Client: My target is a Zn-ribbon domain-containing OB-fold protein: MTTQYQKPTPEINDENRAFWEGCRQGELRVQKCSNCGHIRHLSPACPQCLKAEHEWVAASGRGTVYSWIVVHQRYNRAFEEDLPYNVTIVELDEGPRMVTSLVDVENQDIKAGKPVEVVFDRVTEEITLPKFKRIG

The starting design is a 93-residue minibinder: QTFYVSVNDVEMMRRILEYGRERGARVIFYAKAFSRAAYLLINRVEAILLEEPFQGAEVYIEPDDDELRLIVDLGPSEEVINVYILGSDDDDQ

How does it sit?

Consultant: The structures here are modelled, so every effect on binding is a prediction rather than a measurement. Binder residues 56 to 61, running from a loop into strand 3, form backbone hydrogen bonds with target W68, V70, H72 and R74. Binder helix 2 sets L50 against a hydrophobic patch, while binder F34, I42, I61, P63 and L68 gather around target Y75. Each step is compared with the reference, the best design so far.

Client: Take G56L with I61L. Binder G56 bonds to target W68; I61 bonds to H72 and R74 and touches Q73 and Y75. Is my colleague right to expect poorer binding?

Consultant: Yes, far poorer in the prediction, with no reliable placement on the target. Glycine may allow a loop shape that leucine resists, but either mutation could be responsible.

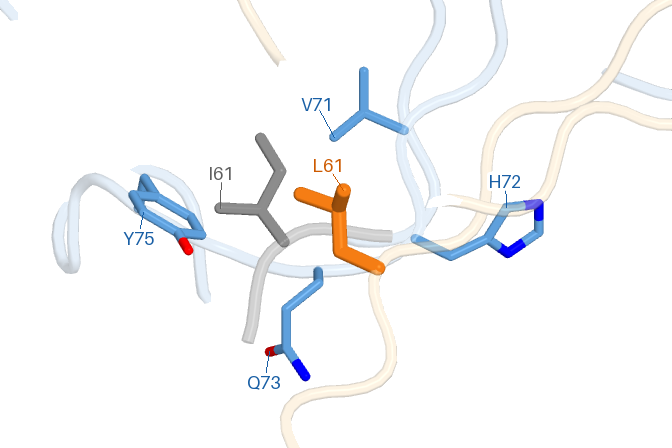
Binder I61L is shown with the old side chain gray, the new one orange, and target V71, H72, Q73 and Y75 blue. In every panel, a dashed line is a polar contact in that particular model; the description keeps to bonds found in a majority of the models.

Client: Binder V59 pairs with the backbone of target V70 and H72, and L68, in strand 4, touches Y75. Does V59H with L68I enhance binding?

Consultant: No, it greatly reduces predicted binding, and the pose becomes uncertain. Histidine keeps the backbone groups, but may support the paired strand less well than valine.

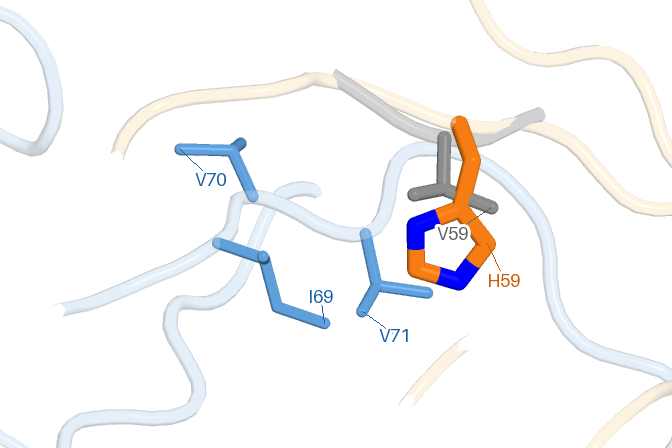
Binder V59H is shown with target I69, V70 and V71.

Client: In binder helix 2, I42 rests on target Y75, and L49 grazes S67 and I69. I'm curious whether I42R with L49F holds the target more firmly.

Consultant: No, much less firmly, as modelled. No convincing complex emerges, so the cause is unclear, though arginine puts a charge where a nonpolar side chain meets a ring.

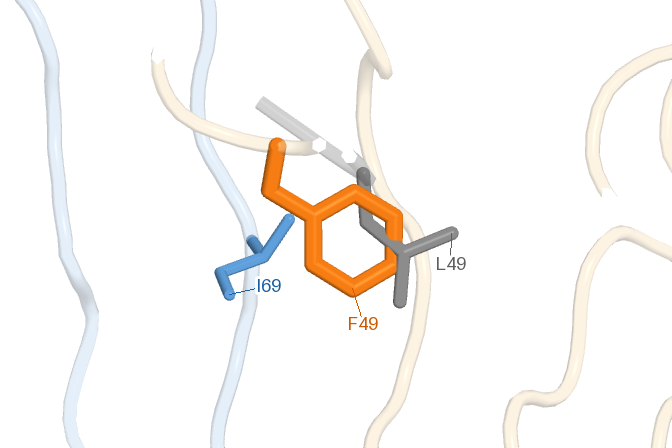
Binder L49F is shown with target I69.

Client: Does I42F with V59N make the binder less effective? These mutations change its contact with target Y75 and the residue paired with V70 and H72.

Consultant: Yes, it is predicted to be far less effective, with no dependable pose. Asparagine favors strands less than valine does, which may contribute.

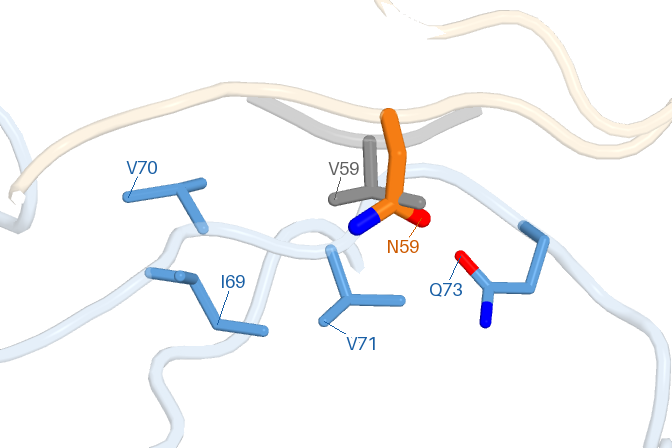
Binder V59N appears beside target I69, V70, V71 and Q73.

Client: Binder Y60 lies against target H72, and L68 against Y75. My colleague thinks Y60N with L68Y binds more poorly. Do you agree?

Consultant: Yes, predicted binding is far weaker. Binder Y68 still touches target Y75, but N60 has no lasting contact, and binder F34 loses its hold on Y75. Removing the ring beside the target histidine may be part of the cost.

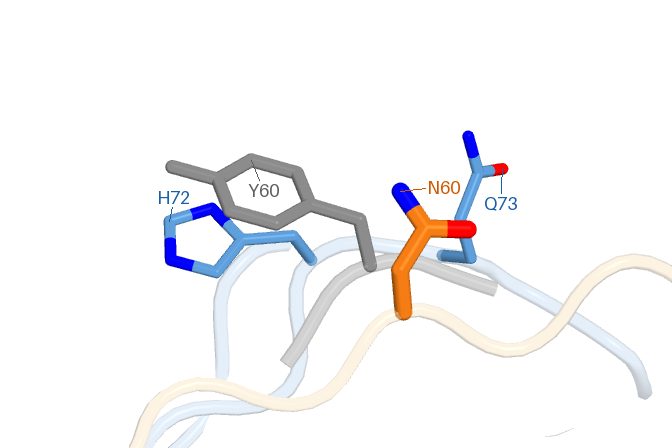
Binder Y60N appears beside target H72 and Q73.

Client: Does L49V with G56I enhance binding? Binder L49 only brushes target S67 and I69, while G56 bonds to W68.

Consultant: No, computed binding falls sharply, and the binder cannot be placed with confidence. A branched side chain may strain the glycine loop.

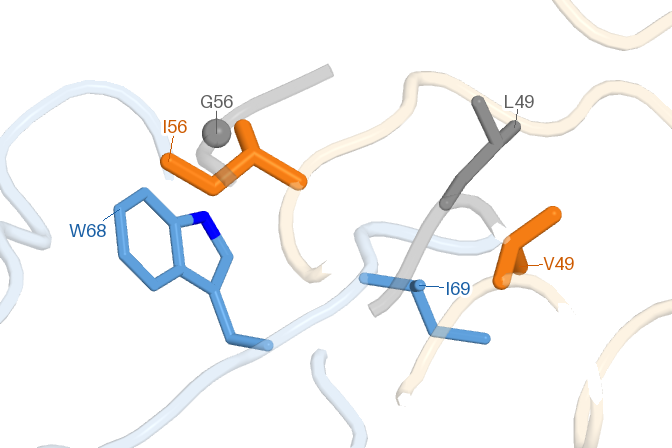
Binder L49V and G56I are drawn with target W68 and I69.

Client: Binder E58 touches target V70 and hydrogen-bonds to H72, while I61 pairs with H72 and R74. Would E58R with I61V grip more firmly?

Consultant: No, the predicted grip is much weaker, and the arrangement unresolved. Reversing the charge could disrupt the bond to the histidine, and valine offers less packing surface.

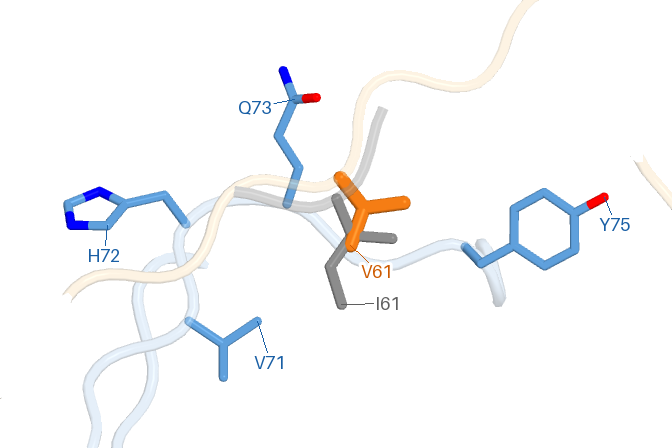
Binder I61V is drawn with target V71, H72, Q73 and Y75.

Client: Binder L50 nestles among target W68, I69, V87 and I89, and its backbone bonds to S67. Does L50Q, with G56M at the loop's bond to W68, render the binder less effective?

Consultant: Yes, far less effective by prediction, without a trustworthy pose. Polar glutamine probably suits that patch poorly, although the glycine is also gone.

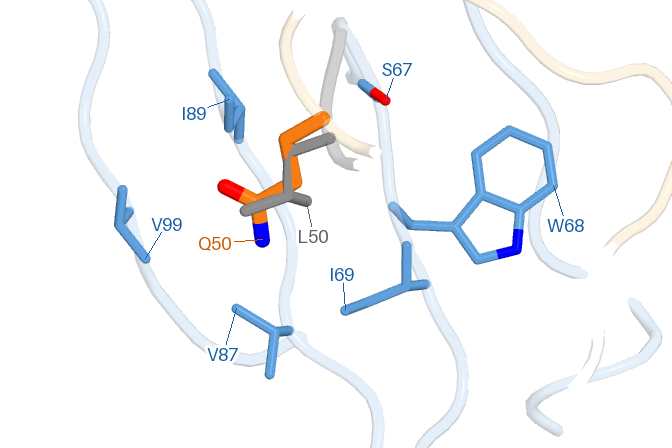
Binder L50Q, laid onto the earlier design's pose, is shown with target S67, W68, I69, V87, I89 and V99.

Client: L50Y with Y60W changes the binder's contacts with that patch and with target H72. Is it true, as my colleague thinks, that this binds more poorly?

Consultant: No, predicted binding is comparable, and the starting design remains the reference. Binder Y50 meets target V87, I89 and V99, and W60 covers H72 and Q73. Among other shifts, binder E46 trades target I69 for a salt bridge with R74, and binder I61 loses its bond to H72. Gains and losses seem to cancel.

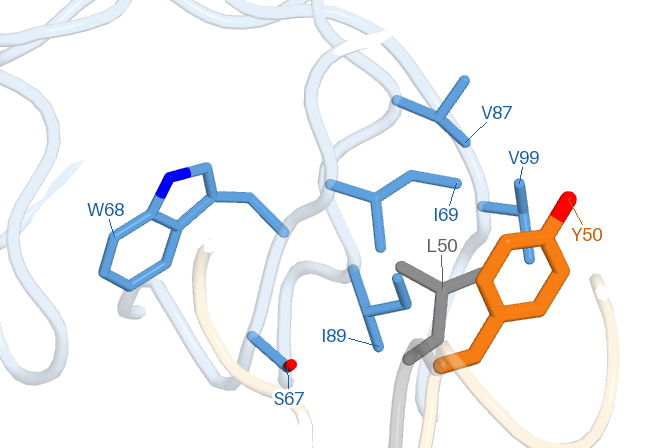
Binder L50Y is shown with target S67, W68, I69, V87, I89 and V99.

Client: Binder loop residue A33 skims target Y75, and Y60 leans on H72. Does A33V with Y60A improve binding?

Consultant: No, it is expected to reduce binding greatly, and no clear pose appears. Alanine probably cannot replace the ring's packing, though this step doesn't isolate it.

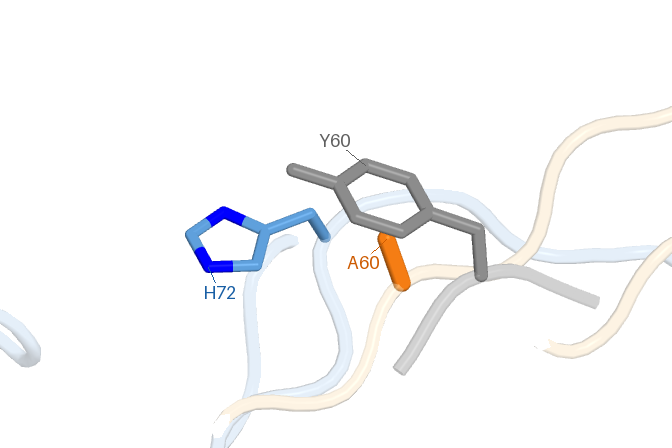
Binder Y60A appears beside target H72.

Client: Binder L50 occupies the hydrophobic patch and L68 touches target Y75. Do L50K and L68R leave the target more firmly bound?

Consultant: No, far less firmly in the prediction, with the placement in doubt. Both mutations put charges at nonpolar contacts, where shedding water is likely costly.

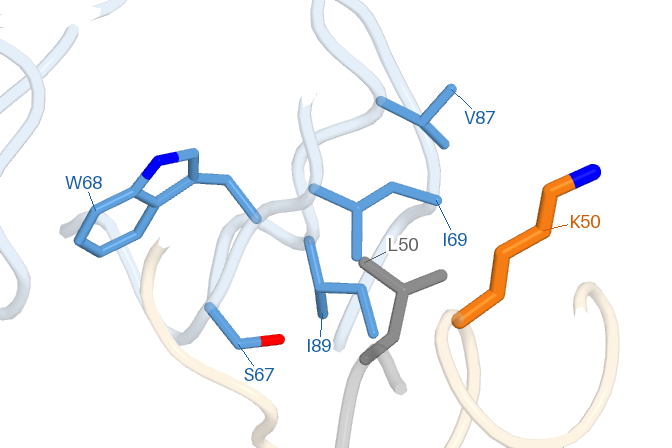
Binder L50K appears beside target S67, W68, I69, V87 and I89.

Client: Binder E51, in helix 2, scarcely reaches target S67, and P63, in strand 3, touches R74 and Y75. Does E51Y with P63E make it less effective?

Consultant: No, it is predicted to be more effective, and becomes the reference. Binder Y51 rests on target I89 and E63 on Y75. Binder P53 gains contact with target S67, and Q55 bonds to the backbone of Y66, while binder F34 and I42 leave Y75. Wider coverage of the hydrophobic patch may help, but neither mutation can take sole credit.

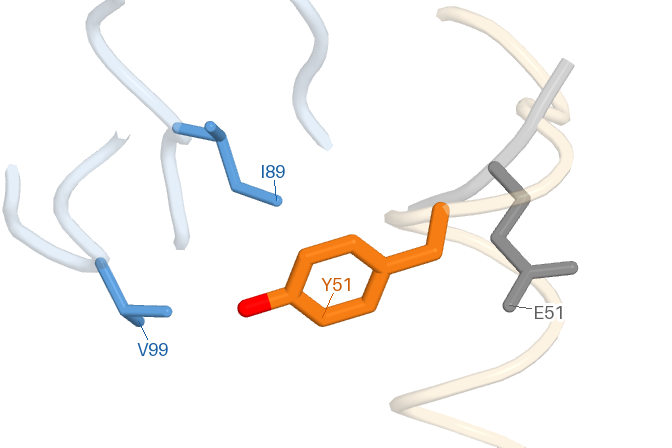
Binder E51Y is drawn with target I89 and V99.

Client: In that reference's helix 2, E46 lies against target I69 and E52 grazes Y66. My colleague expects poorer binding from E46L with E52D. What is your opinion?

Consultant: Predicted binding is stronger, so both mutations join the reference. Binder L46 keeps the contact with target I69, D52 has no persistent partner, and binder I61 gains packing against target V71. Leucine plausibly suits an isoleucine neighbor better than charged glutamate does, though E52D may contribute.

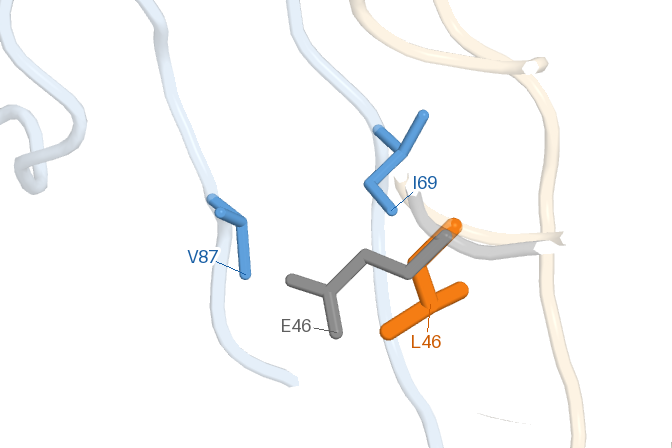
Binder E46L is drawn with target I69 and V87.

Client: In the binder loop, F54 brushes target W68 and I69. Q55 bonds to the backbones of target Y66 and W68 and touches S67 and W68. Does F54Y with Q55R enhance binding?

Consultant: No, modelled binding drops steeply. Binder Y54 gains a backbone bond to target Y66 and touches Y66 and A112, but R55 hardly engages. Binder Y51 and G56 lose their bonds to target Y66 and W68, and P53 leaves S67, suggesting a loop shift that costs more than it gains.

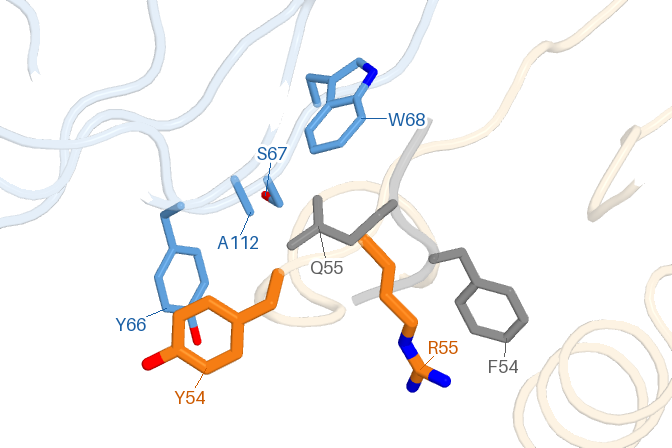
Binder Q55R and F54Y are shown with target Y66, S67, W68 and A112.

Client: Suppose Q55R comes with A57V instead, where binder A57 pairs with the backbone of target V70. Is the target held more firmly?

Consultant: No, about as firmly by prediction, so the reference stands. Binder R55 bonds to the backbone of target Y66 and touches S67, W68 and A112, and V57 keeps its pairing. Binder L49 gains contact with target I69, while Y51 loses its bond to Y66. Arginine thus seems tolerable, pointing to F54Y or the combination in the previous step.

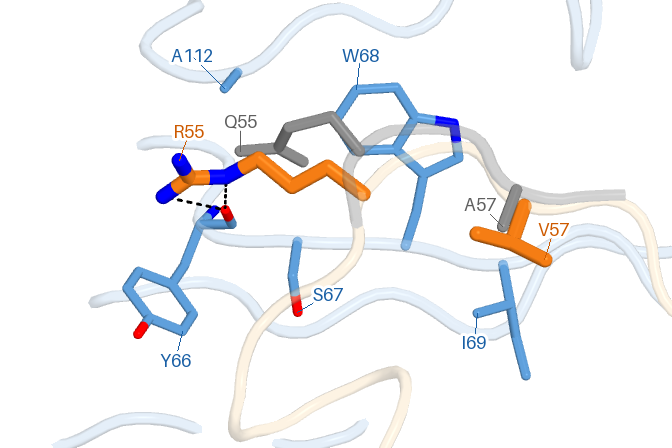
Binder Q55R and A57V are shown with target Y66, S67, W68, I69 and A112.

Client: Binder V59 pairs with target V70 and H72, whereas loop residue D65 has no regular contact. Does V59E with D65E render the binder less effective?

Consultant: Yes, far less effective, as computed. Binder E59 keeps both backbone bonds, E65 stays unengaged, and L49 picks up target I69. However, binder I61 loses its packing on target V71 and its bond to H72. A charge beside this nonpolar stretch may loosen the pairing further along.

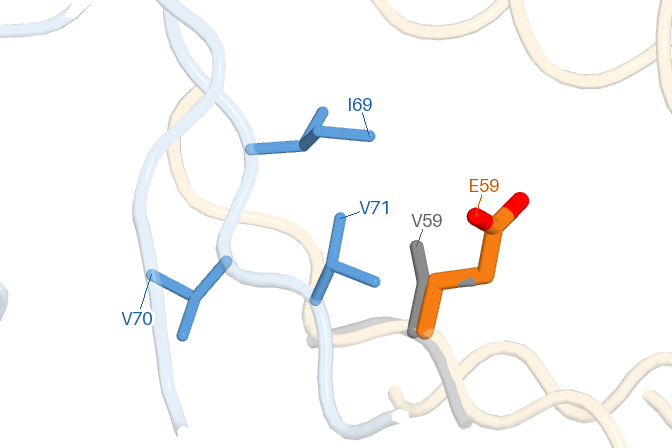
Binder V59E appears beside target I69, V70 and V71.

Client: Binder L50 fills the hydrophobic patch, and E62, in strand 3, touches target R74 and forms a salt bridge with it. Is my colleague right that L50F with E62P binds more poorly?

Consultant: Yes, predicted binding is far poorer, with no credible pose. Proline removes the charge and tends to disrupt strands. Phenylalanine might crowd the patch, though tyrosine there is tolerated alongside Y60W.

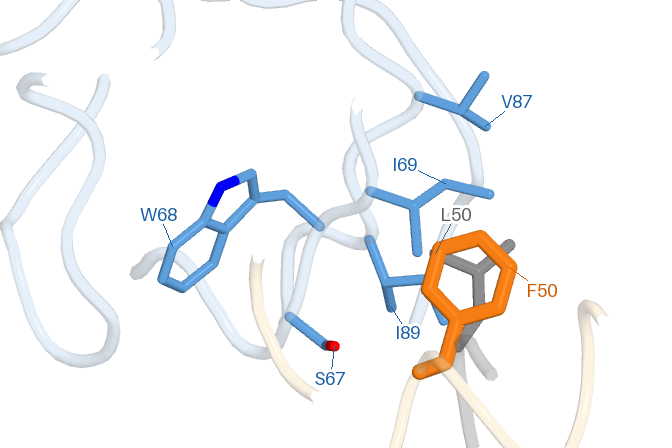
Binder L50F appears beside target S67, W68, I69, V87 and I89.

Client: Which design comes out best overall?

Consultant: The one carrying E46L, E51Y, E52D and P63E. Its interface is confidently modelled, and it is predicted to bind far better than the start: QTFYVSVNDVEMMRRILEYGRERGARVIFYAKAFSRAAYLLINRVLAILLYDPFQGAEVYIEEDDDELRLIVDLGPSEEVINVYILGSDDDDQ

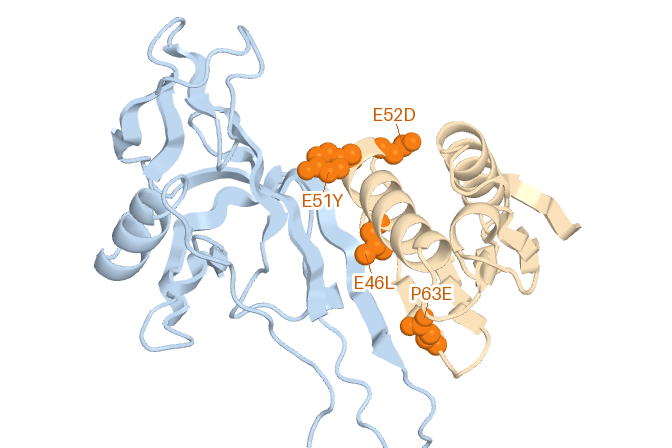
The whole final complex shows the target in pale blue and the binder in pale orange, with side chains that differ from the start as orange spheres.

Client: So what does this target want from a binder?

Consultant: The predictions favor backbone pairing along target W68 to R74, supported by glycine at binder position 56 and nonpolar, strand-forming V59 and I61. They favor an aromatic ring at binder position 60 against target H72, with binder E58 bonding to that histidine and E62 pairing with target R74. At binder position 55, glutamine or arginine can reach the backbone of target Y66.

They also favor hydrophobic cover from binder L46, L50 and Y51 over target W68, I69, V87 and I89. The starting cluster around target Y75 appears dispensable in the best design.

The predictions disfavor variants with polar or charged residues at binder positions 50 or 59, bulk at 56, small side chains at 60, or proline at 62. Since every step changes two residues, these preferences for single positions remain inferences.